# Redesigning a minibinder for a DUF2867 protein

The target is a DUF2867 domain-containing protein from Mycobacteriaceae.

Target sequence: MTTDVRQIDVPATVLALSTLPRIDYSDAFVFDHRGDETPEDLMRGILEGAPPAVRAQLFSGWSAIGLKVTGGSEGSVLGWEVRRSTPEHVLLGADSRIGMPGELLLKKDDGALTFSTLVAQRNLLARAVWAVTEPLHVRVVRDLLAQAAQRLRA

Starting binder: MATEEEKKKFFEIFEKLLKYIKKFAEAYDDDDEEFEEFMNDNMDELDKLLDEAAKMLEEEEDD

The two are predicted to dock like this:
């Protein structure tokens, strides 16, 4: 039985937080959480708190689709640059070798967290790569968030 | 200003890159050991294809 992670229509407030020059793909997932952790700490717990094999798979997968993720630097979360961090949200970003830059957003809402992925697709290759990747992406995010929600309840 | 030869080469690299990404997506569903073997065996070629694709995309933009 997985934790209740729900995909929702992407809120306009989420789209407004993006720094991408265009948003060609977006999604949003919500799960319950109450606590005083900052969004950046929560995002770090979601990504860097995952088991070592899962972290390696995520990093390798992002690299394989051309995202420029860097390892082990201050100001990053599992290779993604922290572009903005406030009490209400954290915005991660990665440039792309093939015109498919992305952002990961975690936003605190009343008693819940919204996790969003935002992607620009600046050329035909980027569109094709995302089309192949999207079904896997959705499944991976669901599983990642379900596991993270369980860790946060413990 | 792409010649016909340059367009054919671009599509060849494009198809190879998509083929590797599809194989990556399939391998992601395998167990962790099989996925790690896939990445170890293929990441260098994938990286090379990404570099070639990136160069061609920059050349296309300059036209």
């Amino acid at each position: 039985m997985t934790t209740d992670v729900r995909q929702i229509d992407v809120p306009a407030t989420v789209l407004a937080l993006s720094t991408l020059p265009r948003i060609d793909y977006s999604d949003a997932f919500v799960f319950d959480h109450r606590g005083d952790e900052t969004p950046e700490d929560l995002m770090r717990g979601i990504l860097e708190g995952a088991p070592p094999a899962v972290r390696a798979q995520l990093f390798s997968g992002w690299s394989a689709i051309g995202l420029k993720v860097t390892g082990g630097s201050e100001g990053s979360v599992l290779g993604w640059e922290v572009r903005r961090s406030t009490p209400e949200h954290v915005l991660l970003g990665a440039d792309s070798r093939i015109g498919m830059p992305g952002e990961l957003l975690l936003k605190k809402d009343d008693g819940a967290l919204t996790f969003s992925t935002l992607v620009a697709q600046r050329n035909l290759l980027a569109r094709a790569v995302w089309a192949v990747t999207e079904p896997l992406h959705v499944r991976v995010v669901r599983d990642l968030l379900a596991q993270a929600a369980q860790r946060l309840r413990a | 200003m792409a010649t016909e030869e340059e367009k054919k080469k671009f599509f060849e690299i494009f198809e190879k890159l998509l083929k590797y990404i599809k194989k990556f997506a399939e391998a992601y569903d395998d167990d962790d050991e099989e996925f790690e073997e896939f990445m170890n065996d293929n990441m260098d070629e994938l990286d090379k294809l990404l570099d070639e694709a990136a160069k061609m995309l920059e050349e296309e933009e300059d036209d």

Every structure and every verdict on binding here comes from computation, not measurement.

## 1. L50D and L57T

Modelling suggests that with L50D and L57T, the binder loses affinity relative to the starting design, our first incumbent. On the binder's second helix, L50 rests against target G66 and R97, and L57 against target I98 and N123. The mutant has no reliable pose. Trading leucines for smaller, polar residues plausibly costs nonpolar packing, though either substitution could be responsible.

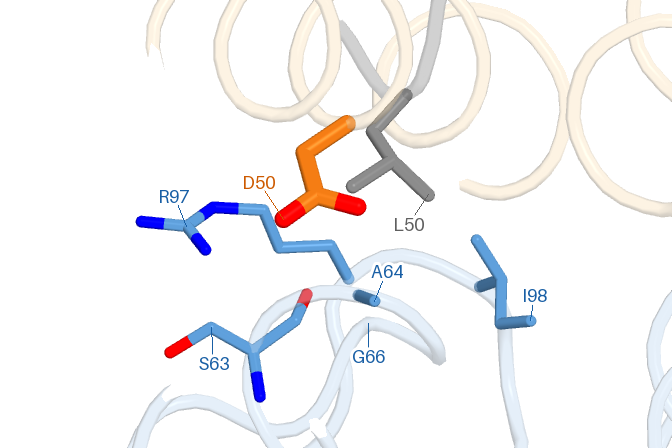
L50D near target G66, R97 and I98, with the old side chain gray, the new one orange and target residues blue. Dashes in these pictures mark polar contacts in a single prediction; the discussion ignores those that don't recur across predictions.

## 2. Y28T and L57G

With Y28T and L57G in place, predicted binding is weaker than the incumbent's. Y28, on the binder's first helix, lies against target Q57, L136 and V140, a span threonine is probably too short to cover. Glycine removes the side chain at binder position 57 and may loosen the helix. The mutant cannot be placed with confidence.

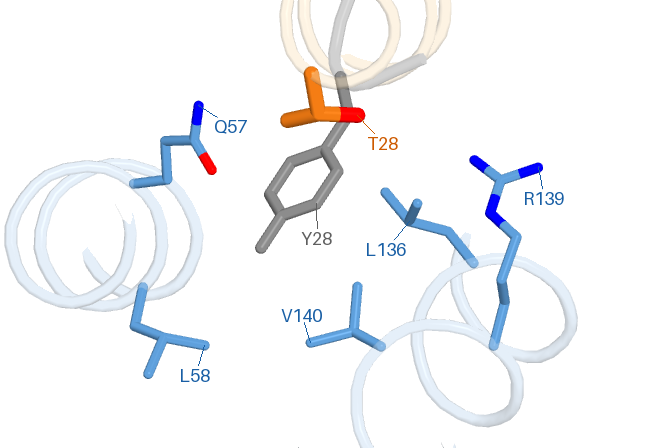
Y28T beside target Q57, L136 and V140.

## 3. F14I and D51A

As for F14I and D51A, the binder is predicted to bind about as well as before. Binder F14 covers target L124, L125 and A128. Isoleucine keeps only L125, but binder F11 picks up L124, perhaps compensating. Binder position 51 only grazes target R97 as either aspartate or alanine. The incumbent stays.

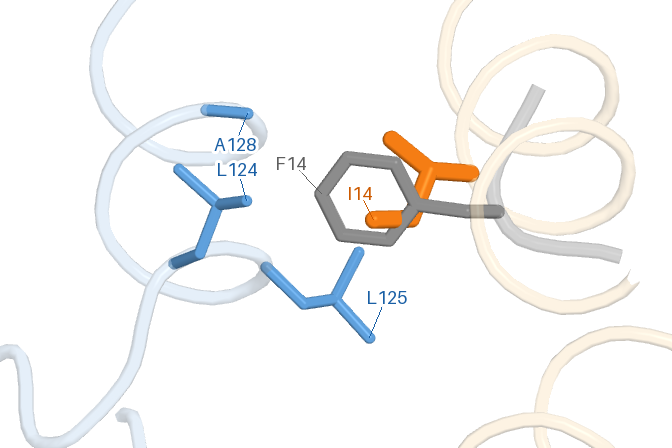
F14I beside target L124, L125 and A128.

## 4. D32H and M43R

D32H and M43R are expected to raise affinity. On the binder's second helix, H32 keeps the aspartate's contact with target A53 and hydrogen bond to target Q57, and also reaches target V54. Binder Y28 gains a backbone hydrogen bond with that glutamine. Binder M43 packs against target S63, whereas arginine merely brushes S60.

Histidine, offering both a flat ring and polar atoms, seems the likelier contributor, but is not tested alone. Both substitutions enter the new incumbent.

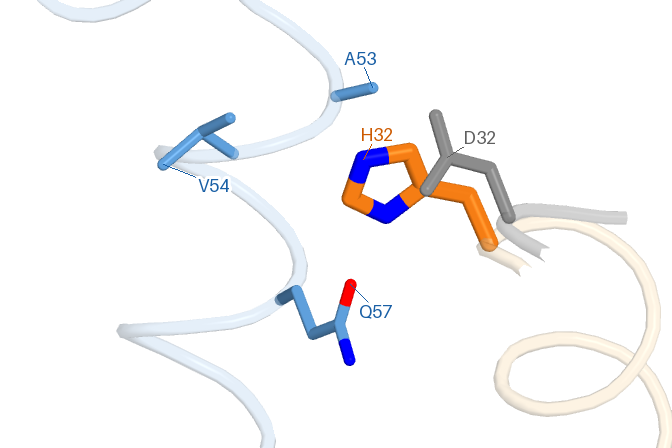
D32H beside target A53, V54 and Q57.

## 5. I21L and Y28L

The pair I21L and Y28L sharply impairs predicted binding. Binder I21 sits between target I65 and V132, while binder Y28 meets target Q57, L136 and V140. The mutant yields no dependable pose. Both replacements are hydrophobic, so greasiness alone seems insufficient: isoleucine's branching, tyrosine's ring or both may matter.

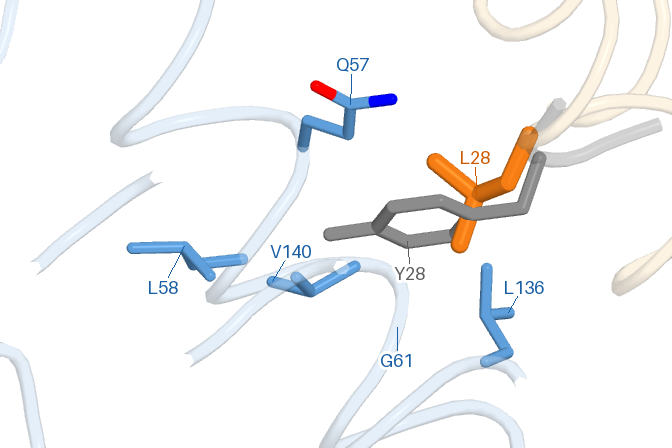
Y28L among target Q57, L136 and V140.

## 6. F24Q and F35Q

The F24Q and F35Q mutant, modelled with the target, appears to be a weaker binder. Binder F24 lies over target G61, A64 and I65, while Q24 only skims the surface. Binder Q35 hydrogen-bonds to target Q57 but loses the phenylalanine's packing on S60. Small target residues leave room for broad rings here, and a new hydrogen bond apparently cannot repay their removal.

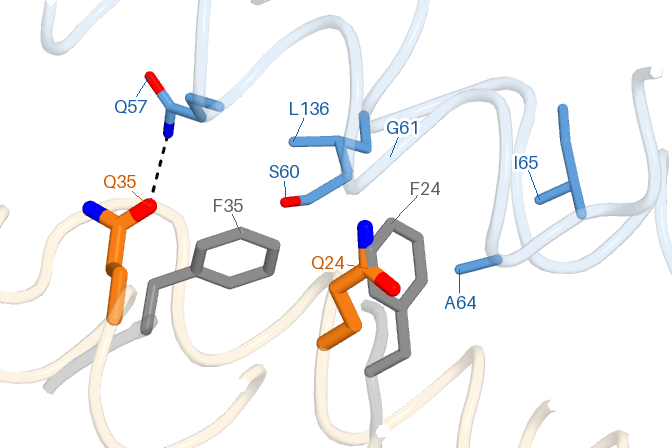
F24Q and F35Q along target Q57, S60, G61, A64 and I65.

## 7. F35Q and R43Q

Modelling suggests that with F35Q and R43Q, the binder loses much of its affinity. No convincing pose emerges. Binder R43 scarcely meets target S60 in the incumbent, so suspicion falls on losing the binder's F35 ring from target Q57 and S60. An indirect role for the arginine's charge remains possible.

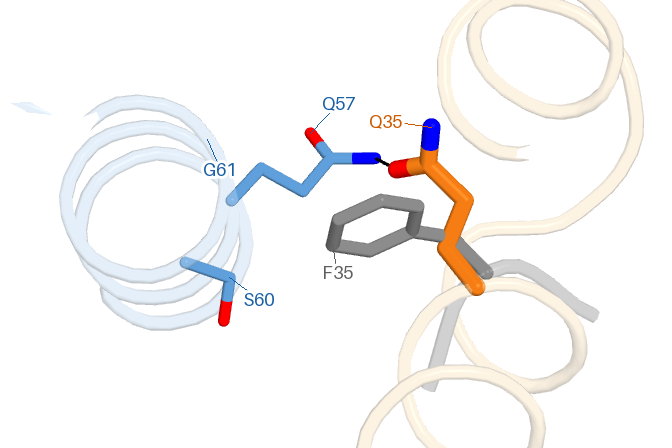
F35Q beside target Q57, S60 and G61.

## 8. F14N and F24Y

With F14N and F24Y in place, predicted binding is about the same as the incumbent's. In this design binder F14 packs only against target L125, which asparagine also manages. Binder Y24 keeps target G61 and I65 and exchanges A64 for L136. Retaining an aromatic ring may be why this substitution is tolerated. Neither change is kept.

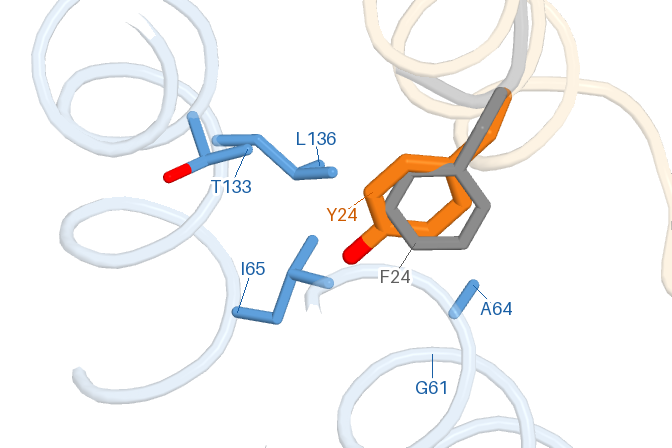
F24Y among target G61, A64, I65 and L136.

## 9. E36L and E61A

As for E36L and E61A, the binder ends up with better predicted binding. Binder E36 has no consistent partner, whereas leucine settles against target A56, a natural nonpolar match. In the binder's tail, alanine gives up E61's faint touch on target R122.

The binder's first helix changes partners too: I13 gains target L125 and F14 gains V129 and V132, while L18 loses target A128 and V129, and K22 loses V132. The benefit may therefore be partly indirect. This mutant becomes the incumbent.

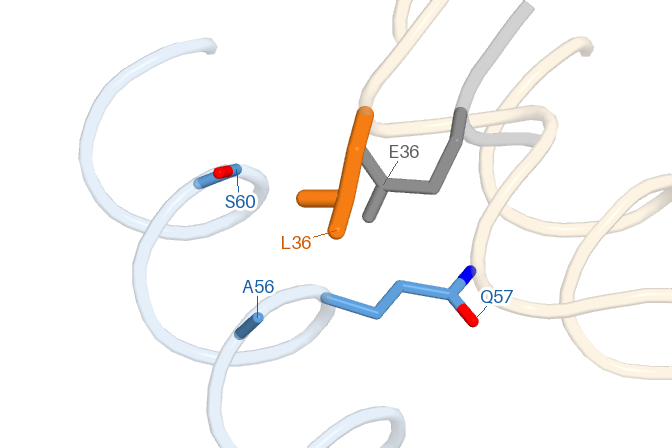
E36L beside target A56, Q57 and S60.

## 10. F14V and H32P

F14V and H32P are expected to lower affinity. Binder F14 now spans target L125, A128, V129 and V132, so it has more to lose than before, and valine reaches only L125. Proline at binder position 32 keeps target A53 and Q57 but loses V54 and the hydrogen bond to Q57. Either loss could explain the decline.

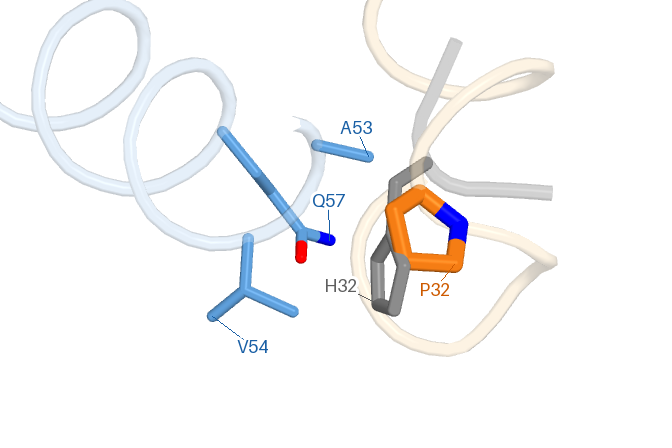
H32P beside target A53, V54 and Q57.

## 11. L46F and A53D

Combining L46F and A53D severely weakens predicted binding. Binder F46 keeps target A64 and adds S63, and binder D53 packs against target I98, which alanine only grazes. Yet binder M39 loses target S60. Extra contact is not necessarily favorable: the ring may crowd its neighbors, and aspartate brings a charge against a hydrophobic side chain.

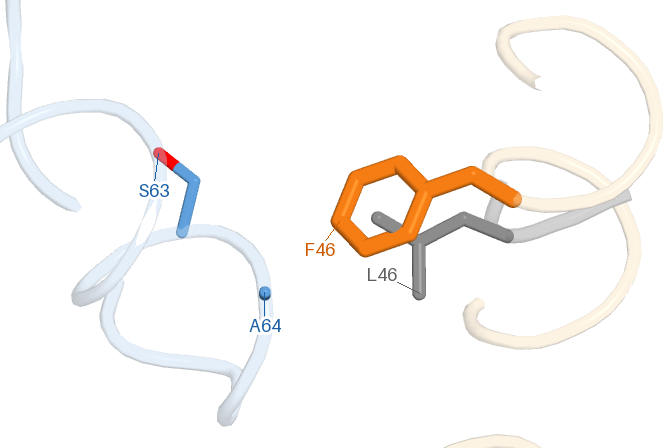
L46F beside target S63 and A64.

## 12. F14Y and L46F

The modelled F14Y and L46F mutant looks like a far weaker binder. Binder Y14 holds target L125 and A128 but loses V129 and V132, perhaps because its hydroxyl fits poorly on that nonpolar patch. Binder F46 meets target A64, just as leucine does. Elsewhere, binder Y20 loses target A64 and binder F24 loses its backbone hydrogen bond with target Q57.

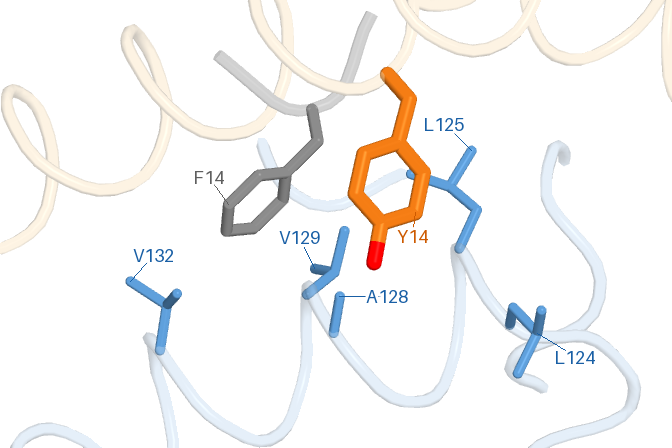
F14Y among target L125, A128, V129 and V132.

## 13. F14Y and D51G

Modelling suggests that F14Y and D51G cost the binder a great deal of affinity. Binder Y14 again loses target V129 and V132, with the same losses at binder Y20 and F24, which casts suspicion on the tyrosine. Glycine also removes the salt bridge that binder D51 now makes with target R97 and may destabilize the helix, so the blame cannot be assigned cleanly.

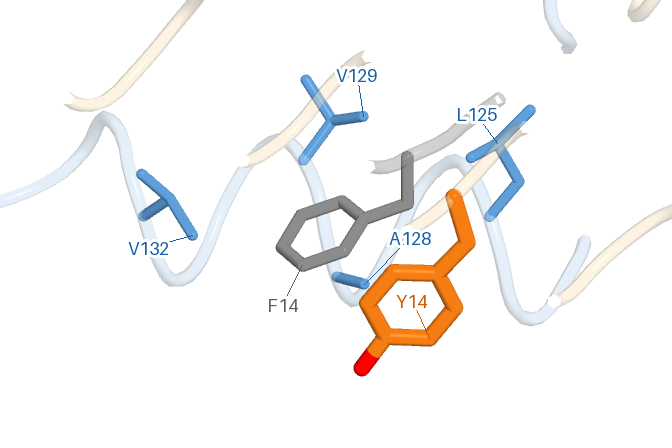
F14Y beside target L125, A128, V129 and V132.

## 14. F24I and F35M

With F24I and F35M in place, predicted binding is much weaker than the incumbent's. Binder F24 nestles among target Q57, L58, G61 and L136, whereas isoleucine hardly reaches A64. Binder M35 keeps target Q57 but loses S60 and G61. Both replacements are nonpolar, which suggests that this surface needs the breadth of a ring.

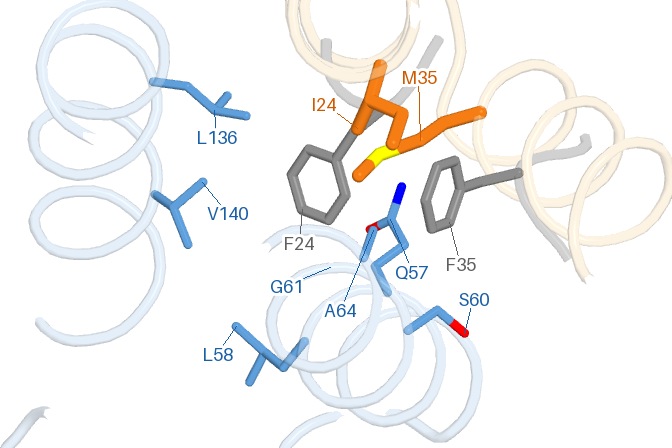
F24I and F35M among target Q57, L58, S60, G61, A64 and L136.

## 15. F24K and Y28K

As for F24K and Y28K, the binder ends up far worse in predicted binding, with no trustworthy pose. Besides F24's packing, it gives up binder Y28's contacts with target Q57, R139 and V140 and its hydrogen bond to D143. Lysine could in principle pair with that aspartate, but these substitutions would also put positive charge near the target's L58, L136 and R139.

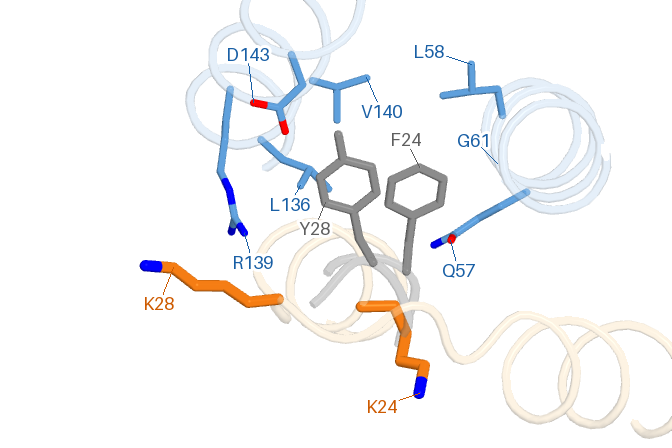
F24K and Y28K, laid onto the incumbent's pose, near target Q57, L58, L136, R139 and D143.

## 16. L57A and A61M

L57A and A61M are expected to raise affinity. Binder A57 loses target N123 but keeps I98, which binder A53 now packs against as well. In the tail, binder M61 reaches target R122, where alanine has no lasting contact. Methionine's flexible chain can lie along an arginine's nonpolar stem.

Binder position 57 evidently does not require leucine. Alanine favors a helix more than the threonine or glycine tried earlier, though each came with a different partner substitution. Both changes pass into the new incumbent.

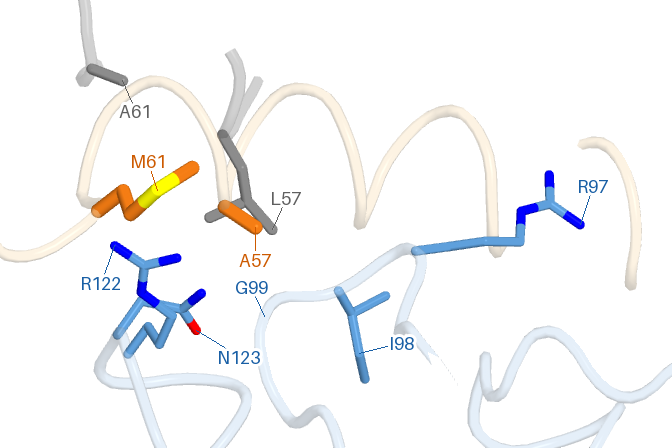
L57A and A61M near target I98, R122 and N123.

## 17. M39L and A53K

Together, M39L and A53K greatly impair predicted binding. Binder M39 bridges target S60 and A64, while the shorter leucine keeps only S60. Binder K53 retains target I98 and adds L125, but brings charge to hydrophobic partners. Both charges have now accompanied large losses here, hinting that the position prefers something small and neutral.

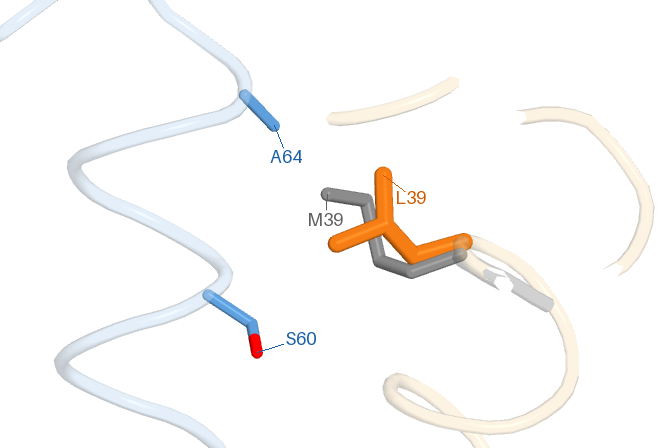
M39L beside target S60 and A64.

## 18. F14V and A25H

The F14V and A25H mutant is seemingly a much weaker binder in the model. Binder V14 again retains only target L125, which binder I13 and L17 both lose. Binder A25 touches target L136, and histidine adds V132 and T133, including a hydrogen bond to the V132 backbone. Those gains may fail to offset the missing phenylalanine, or the larger side chain may itself push the helix out of place.

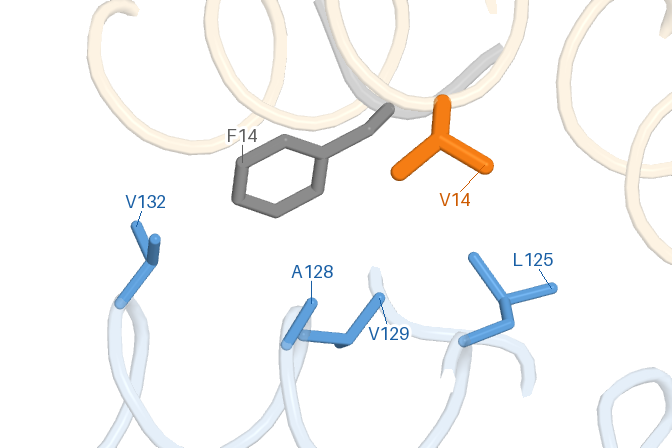
F14V beside target L125, A128, V129 and V132.

## The final design

The best design is mutant 16, which differs from the start by D32H, E36L, M43R, L57A and E61M. It is predicted to bind far better than the starting binder, with a confidently modelled interface.

Final binder: MATEEEKKKFFEIFEKLLKYIKKFAEAYDDDHEEFLEFMNDNRDELDKLLDEAAKMAEEEMDD

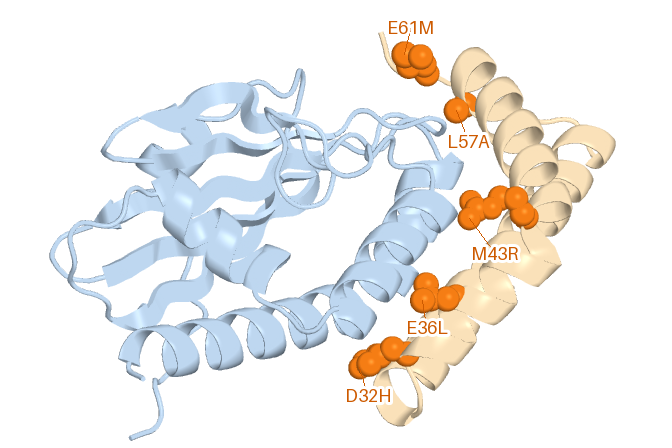
The whole final complex, with the target pale blue, the binder pale orange and side chains that differ from the start as orange spheres.

## What this target wants

The predictions favor an aromatic core: binder F24, Y28 and F35 against the target helices carrying Q57, S60, G61 and V140. Tyrosine is tolerated at position 24 in an earlier design, but every mutant removing one of these rings fares worse. Binder F14 is dispensable early on, yet appears important once it spans the target's nonpolar patch from L125 to V132.

Around that core, the models favor binder H32 hydrogen-bonding to target Q57, with hydrophobic side chains at binder I21, L36, M39, L46 and L50. Alanines at binder positions 53 and 57 suit target I98, and binder M61 rests on target R122. Salt bridges join binder D29, D51 and D62 to target R139, R97 and R127, respectively.

The predictions argue against aliphatic or charged replacements for the core rings, charge at binder positions 50 and 53, extra bulk at 46, valine or tyrosine at 14 in the later designs, and glycine or proline in the second helix. Because all substitutions come in pairs, each single-position preference remains an inference.